# Reshaping a minibinder against a Pseudomonas tail fiber assembly protein

The target is a tail fiber assembly protein from Pseudomonas.

Target sequence: MTRYYILFNSDRVLEGRYSDDRWSVIPEGAVEVEYAFWYQTMQENDGQWQLNADGTITKHPFPPPPPPTPDELFATNQAMQASLIARASQAMAPILVSLQLGDATDEETVNARSWQAYYRELKLVDITVPMPAWPEPPAAI

Starting binder sequence: SPEELAELRRLVGRTGVRVPSGQSKEGSPIMQINIRYPPGNSYRVRDVDLSALSEEEAAELKRLVKAVKKSPEALARFIELSEEIERR

Predicted complex (target, then binder):
Amino acid sequence: MTRYYILFNSDRVLEGRYSDDRWSVIPEGAVEVEYAFWYQTMQENDGQWQLNADGTITKHPFPPPPPPTPDELFATNQAMQASLIARASQAMAPILVSLQLGDATDEETVNARSWQAYYRELKLVDITVPMPAWPEPPAAI
Amino acid sequence: SPEELAELRRLVGRTGVRVPSGQSKEGSPIMQINIRYPPGNSYRVRDVDLSALSEEEAAELKRLVKAVKKSPEALARFIELSEEIERR
């Protein structure tokens, strides 16, 4: 008969699940539980499972996230800048073909200039600040 | 996708990864891959029998486990590989 275990860390939060049909050694301190409950903790991943002082195991909301670090904010801003540049490049691509062929309309030429100005502004954005001042794209939406 | 990479960059420094290892009853090496994302996200626990993987896959999995806290590309690849293994 398979026995099922849950291991809790030093903060009493679920850290692992084991069964003795798979693992030759169960970590010391793991708590034996019924299969149905063991399976429930695997299925319900929308919170953290905690071992209470009275021996019960309950699901709790995840704690609020810590504030982003400056490095995390910079990485986010860098990815945002790259994404907006890629969108600008996509918007310009069909117009660039018309310009190279010499048959761009005046409207297409103005539109291309607007996207190029936006592209230049994107490259100048100070992404080292927490909330950069992102320029607005041209009204091609 | 750029949006997925941006999200992974926010998560990389906050992802909890633990990989306890042991042996099956048959003596083959197994590891338990335990990933906890920052709040409100999924909590993933998977047992992987390393003898069921190719030598290349096992080596790649071990490398990715070490890289997930530093590299959003490694985290994305790790999730992809873990899901592929699970589908087998």
């Amino acid at each position: 008969m398979t026995r099922y275990y849950i291991l809790f860390n030093s903060d009493r939060v679920l850290e692992g699940r084991y069964s003795d049909d798979r693992w030759s050694v169960i970590p010391e301190g793991a708590v034996e539980v019924e299969y149905a409950f063991w399976y429930q903790t695997m299925q319900e991943n929308d919170g953290q499972w905690q071992l209470n002082a009275d021996g019960t195991i309950t699901k709790h909301p995840f704690p609020p996230p810590p504030p982003p670090t400056p490095d995390e904010l910079f990485a986010t801003n860098q990815a945002m800048q790259a994404s907006l540049i890629a969108r600008a490049s996509q918007a310009m691509a069909p117009i660039l073909v018309s310009l190279q062929l010499g048959d761009a309309t005046d409207e297409e030429t103005v539109n291309a200039r607007s996207w190029q100005a936006y592209y230049r502004e994107l490259k100048l954005v100070d992404i080292t600040v927490p909330m950069p001042a992102w320029p607005e794209p041209p009204a091609a939406i | 996708s750029p949006e997925e990479l941006a999200e992974l960059r926010r998560l990389v420094g906050r992802t909890g990864v633990r990989v306890p290892s042991g042996q099956s009853k048959e003596g083959s090496p197994i590891m338990q891959i335990n990933i906890r994302y920052p709040p409100g996200n999924s909590y993933r626990v998977r047992d992987v029998d390393l003898s069921a993987l190719s030598e290349e896959e096992a080596a790649e999995l071990k490398r990715l486990v070490k890289a997930v806290k530093k590299s959003p590309e490694a985290l994305a690849r790790f999730i992809e590989l873990s899901e592929e293994i699970e589908r087998r």

All structures and binding changes described here are computed predictions, not measurements.

## Round 1: Arginine in place of Pro39

With arginine in place of the binder's Pro39, predicted binding is improved. The starting design cannot be placed reliably on the target, whereas this variant can. Arg39 lies in a loop and makes no lasting contact with the target, so contacts do not explain the gain. Removing proline's rigid ring may let the loop settle differently. This variant becomes the current lead.

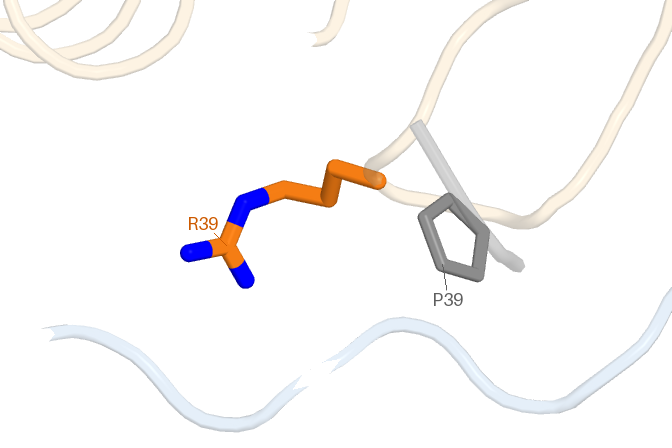
Arginine in place of Pro39, with the old binder laid onto the new pose and no target residue near enough to draw; close-ups show old side chains gray, new ones orange and target residues blue. Throughout, dashed lines are the polar contacts of just the one model drawn; only those that persist from model to model count as bonds in the text.

## Round 2: Asparagine in place of Gln23

Asparagine in place of Gln23, in the binder's first strand, ranks lower than the current lead. Gln23 uses its backbone to hydrogen-bond with target Ser24, and after the substitution the binder has no dependable placement. Asparagine keeps the amide but is one carbon shorter and generally less suited to strands, so it may unsettle that backbone pairing. Gln23 stays.

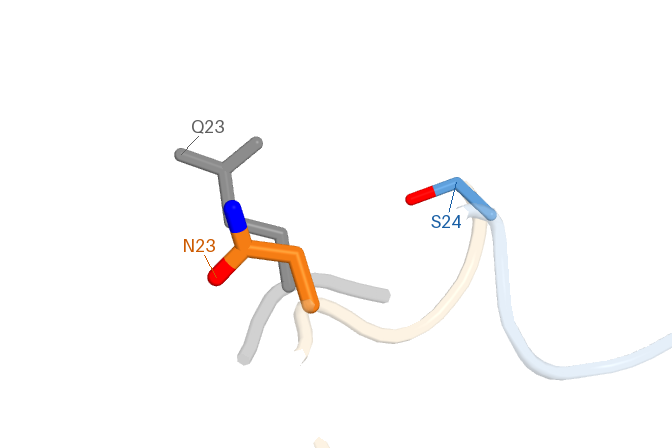
Asparagine in place of Gln23, beside target Ser24.

## Round 3: Serine in place of Arg14

The predicted effect of serine in place of Arg14 is negative. From the binder's first helix, Arg14 rests against target Pro66 and forms a salt bridge with target Glu72. Serine has neither the reach nor the positive charge for this, which probably explains why the variant finds no convincing binding position. Arginine is retained.

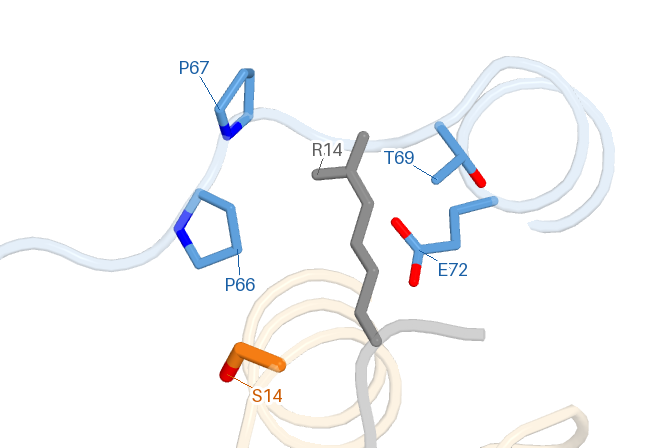
Serine in place of Arg14, with target Pro66, Pro67, Thr69 and Glu72.

## Round 4: Valine in place of Ile30

With valine in place of Ile30, the design is expected to be a weaker binder. Ile30, on the binder's second strand, lies against target Arg22 and Trp23, but with valine the arrangement of the complex becomes uncertain. Valine is similarly branched yet one carbon smaller, and may fall short of that surface. The substitution is dropped.

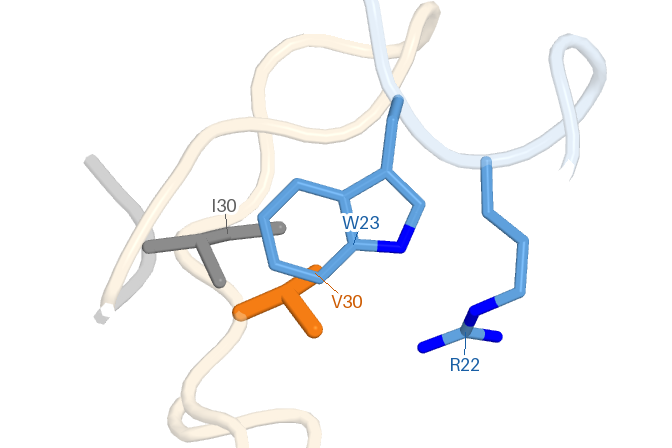
Valine in place of Ile30, with target Arg22 and Trp23.

## Round 5: Arginine in place of Ile30

Arginine in place of the binder's Ile30 reduces predicted binding. Isoleucine's packing against target Arg22 and Trp23 again gives way to an unreliable placement. Arginine has ample length, but it would bring a positive charge close to that of Arg22, so repulsion is a plausible cause. The current lead is unchanged.

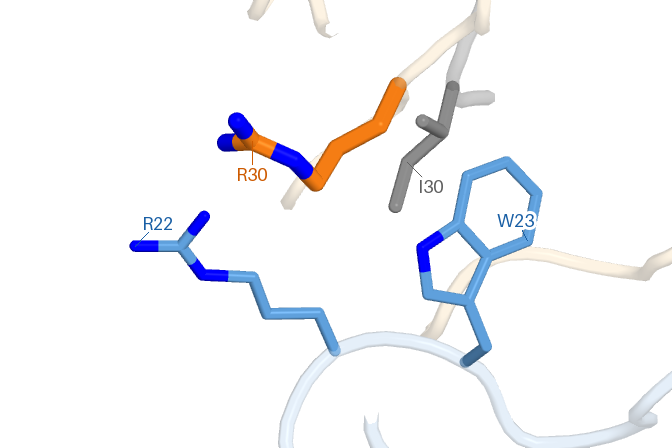
Arginine in place of Ile30, with target Arg22 and Trp23.

## Round 6: Threonine in place of Gln32

Threonine in place of Gln32 ranks lower. This glutamine, on the binder's second strand, touches target Gly16, Tyr18 and Trp23 and hydrogen-bonds to the backbone of target Arg17. The variant yields no trustworthy complex. Although threonine suits strands, it is probably too short to reach the same partners, and Gln32 is kept.

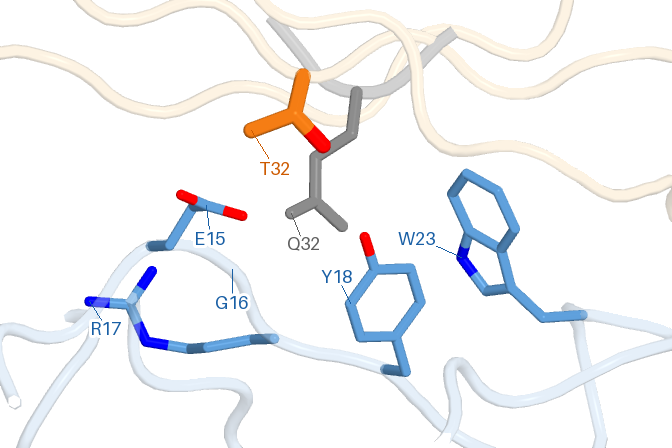
Threonine in place of Gln32, laid onto the earlier design's pose, with target Glu15, Gly16, Arg17, Tyr18 and Trp23.

## Round 7: Leucine in place of Ile30

With leucine in place of Ile30, the design is expected to be a stronger binder. Leu30 covers the same target residues, Arg22 and Trp23, while binder Asn34 gains a hydrogen bond to the backbone of target Glu15.

Unlike valine or arginine, leucine preserves both the size and the nonpolar character of isoleucine. Its branch sits farther from the backbone, which may let the strand fit more closely. Leu30 joins Arg39 in the current lead.

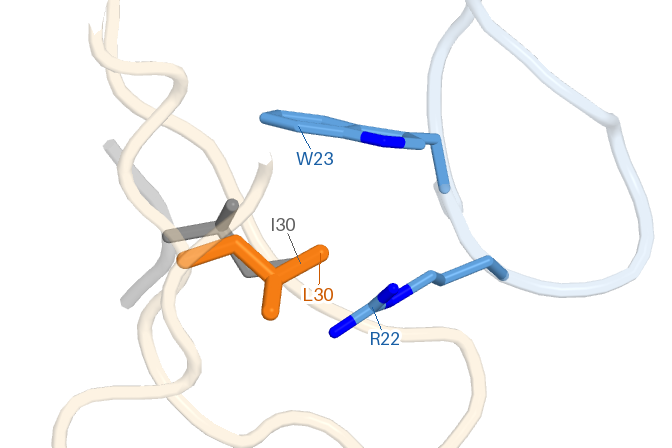
Leucine in place of Ile30, with target Arg22 and Trp23.

## Round 8: Leucine in place of Glu7

Leucine in place of Glu7, in the binder's first helix, has a negative predicted effect. Neither residue engages the target consistently. Elsewhere, binder Arg10 gains contact with target Pro68, but the backbone of binder Val45 loses its hydrogen bond to target Arg17. That exchange may be unfavorable, though any link to position 7 is indirect. Glu7 remains.

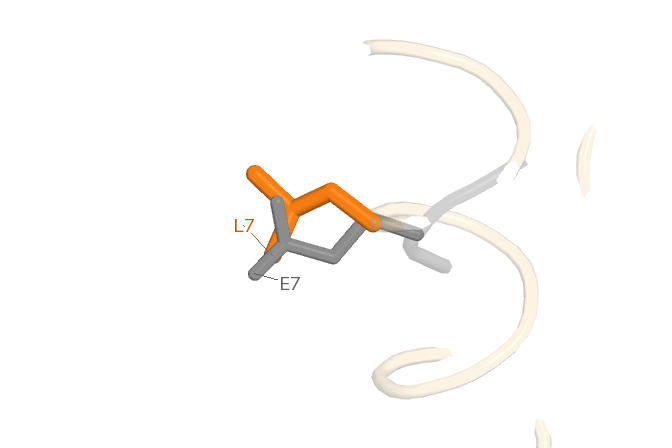
Leucine in place of Glu7, with no target residue near enough to draw.

## Round 9: Asparagine in place of Gln23

Asparagine in place of Gln23, now in a binder carrying Leu30, ranks far lower than the current lead. As in round 2, a complex with backbone hydrogen bonds to target Ser24 gives way to an uncertain one. The repeat suggests that a side chain can matter even where the backbone makes the bonds. Glutamine stays.

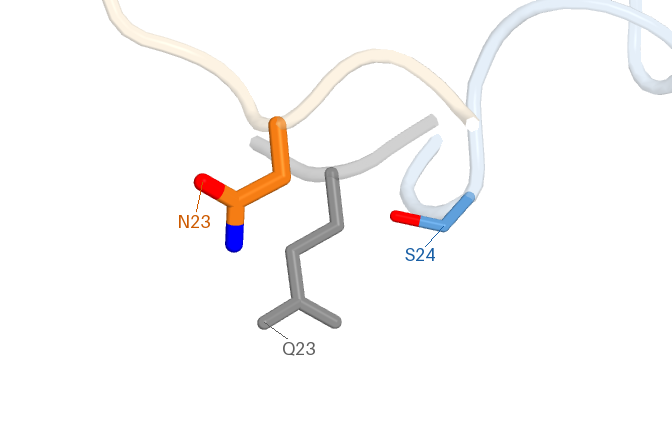
Asparagine in place of Gln23, next to target Ser24.

## Round 10: Lysine in place of Asp47

With lysine in place of Asp47, predicted binding is sharply reduced. Asp47, on the binder's third strand, nestles against target Arg22 and Trp23, forming a salt bridge with the former and a hydrogen bond with the latter. Lysine reverses the charge and cannot accept that hydrogen bond, a likely reason the variant has no reliable placement. Asp47 is retained.

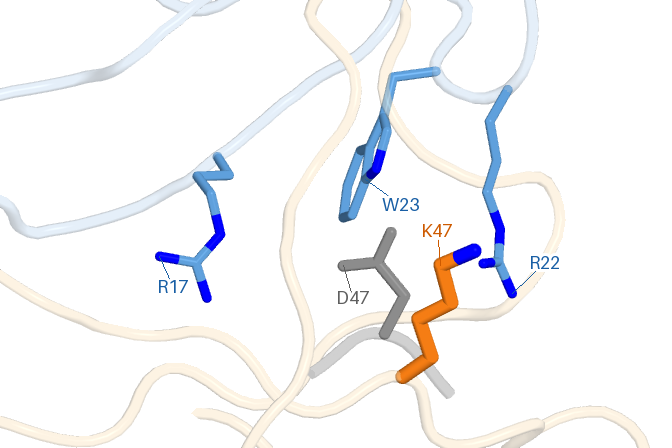
Lysine in place of Asp47, laid onto the earlier design's pose, with target Arg17, Arg22 and Trp23.

## Round 11: Arginine in place of Pro20

Arginine in place of Pro20, in the binder's first strand, ranks higher. Proline only grazes target Tyr18. Arginine forms a salt bridge with target Glu15, hydrogen-bonds to Tyr18, and lies against both that ring and target Pro27. Binder Lys25 also gains contact with target Ser24, and binder Gln32 adds a hydrogen bond to Tyr18.

A long side chain with a charged tip appears well matched to this patch of rings and acid. Arg20 is carried forward.

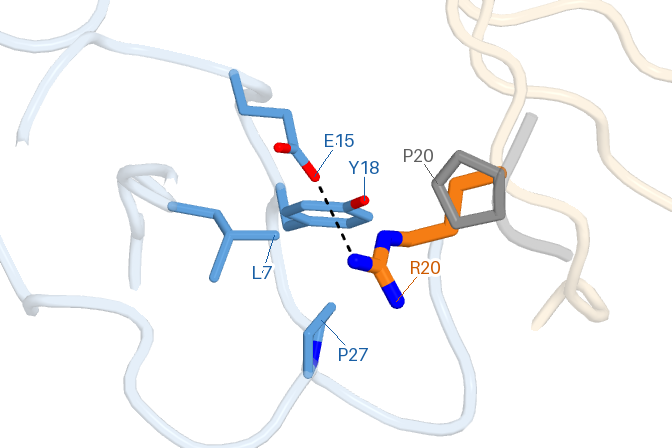
Arginine in place of Pro20, with target Leu7, Glu15, Tyr18 and Pro27.

## Round 12: Arginine in place of Lys66

Arginine in place of Lys66 leaves predicted binding essentially unchanged. At this position in the binder's second helix, neither side chain holds a contact with the target. The charge is also preserved, so there seems little for the interface to respond to. The current lead keeps lysine.

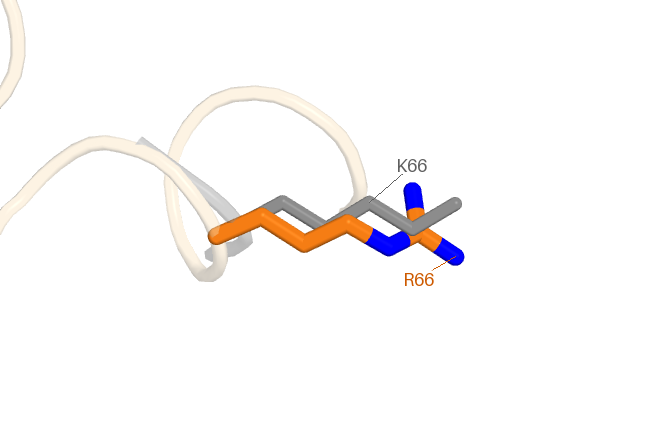
Arginine in place of Lys66, with the old binder laid onto the new pose and no target residue near enough to draw.

## Round 13: Isoleucine in place of Arg9

With isoleucine in place of Arg9, the design ranks about level with the current lead. Arg9, in the binder's first helix, has no persistent target partner, whereas isoleucine meets target Ala79. Meanwhile, binder Lys25 loses its contact with target Ser24. The gain and loss may cancel, or both may be minor. The substitution is not adopted.

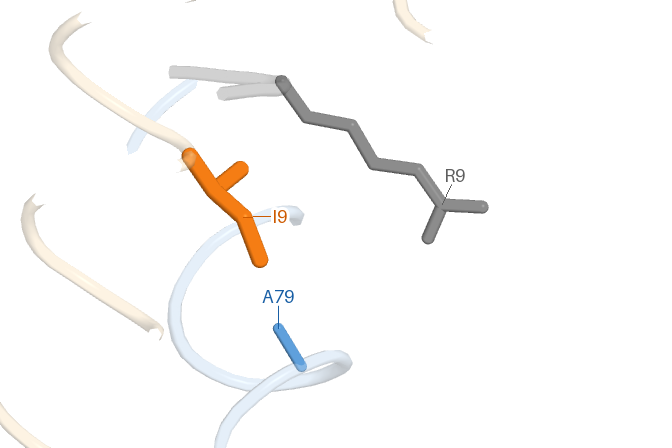
Isoleucine in place of Arg9, with the old binder laid onto the new pose, near target Ala79.

## Round 14: Proline in place of Gly40

The predicted effect of proline in place of Gly40 is positive. This binder loop position makes no regular contact with the target before or after. New hydrogen bonds appear elsewhere, from binder Arg10 to target Thr76 and from binder Tyr43 to target Arg17. Replacing flexible glycine with proline may steady the loop and help position nearby Tyr43. Pro40 enters the current lead.

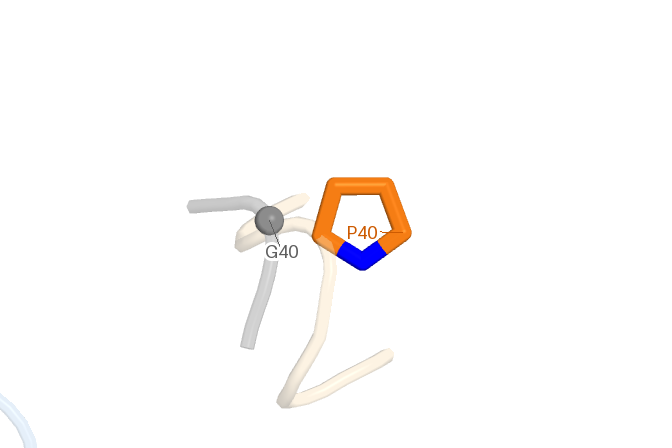
Proline in place of Gly40, with no target residue near enough to draw.

## Round 15: Lysine in place of Arg10

Lysine in place of Arg10 has a roughly neutral predicted effect. Arg10, in the binder's first helix, leans on target Glu72 and hydrogen-bonds to target Thr76, while lysine only brushes them. Binder Arg14 also loses its hydrogen bond to the backbone of target Pro67. These losses do not show in the outcome, so the contacts may contribute little. Arg10 stays.

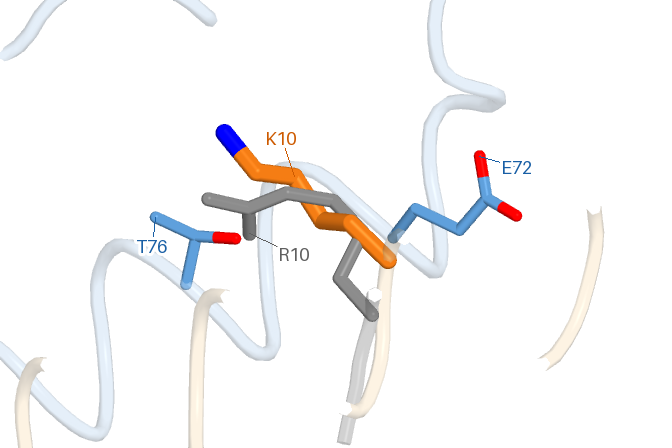
Lysine in place of Arg10, with target Glu72 and Thr76.

## Round 16: Tyrosine in place of Ser21

With tyrosine in place of Ser21, in the binder's first strand, predicted binding is about the same. Both residues merely skim target Trp23, so the larger ring apparently finds no useful packing. Binder Lys25 loses contact with target Asp21 and Trp23 at no evident cost. Serine is kept.

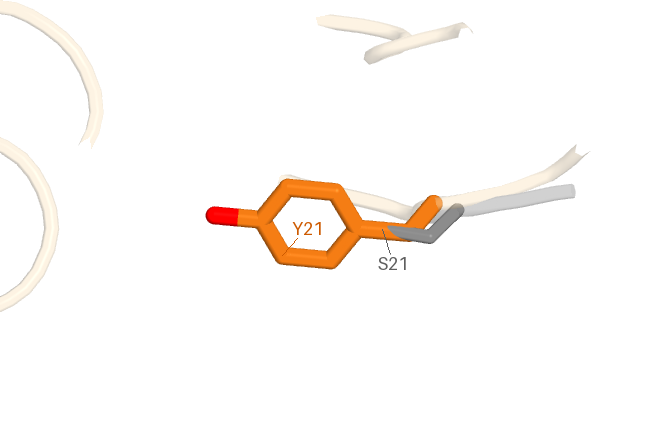
Tyrosine in place of Ser21, with no target residue near enough to draw.

## The final design

The best design comes from round 14 and carries Arg20, Leu30, Arg39 and Pro40. It ranks far higher than the starting binder, and its interface is predicted with confidence.

Final binder sequence: SPEELAELRRLVGRTGVRVRSGQSKEGSPLMQINIRYPRPNSYRVRDVDLSALSEEEAAELKRLVKAVKKSPEALARFIELSEEIERR

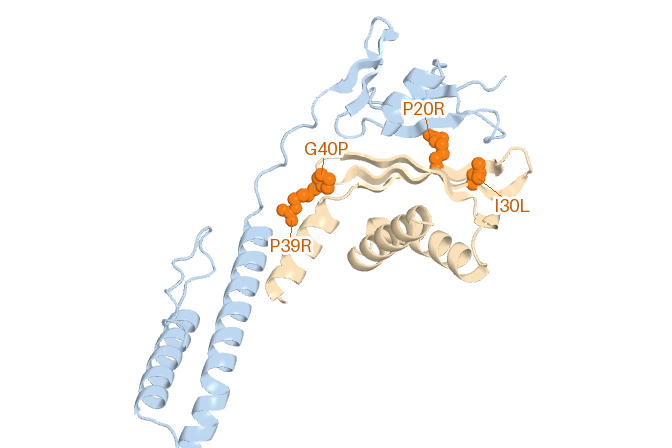
The final complex, with the target pale blue, the binder pale orange and side chains that differ from the start as orange spheres.

## What this target wants from a binder

The predictions favor binder strands fitted against the target's stretch from Glu15 to Ser24. Target Arg22 and Trp23 are best served by nonpolar leucine at binder position 30 and acidic aspartate at 47. The patch around target Glu15 and Tyr18 favors long side chains that can hydrogen-bond, arginine at binder position 20 and glutamine at 32, while glutamine at 23 supports backbone pairing with target Ser24.

On the first helix, the predictions favor a long, positive side chain at position 14, facing target Glu72. Binder Tyr43 sits among target Leu14, Asn45, Trp49 and Phe62, although no round tests it. Arg39 and Pro40 appear to help indirectly from the binder's loop.

The predictions disfavor shortening the side chains at binder positions 14, 23, 30 and 32, placing positive charge at 30 or 47, and putting leucine at 7.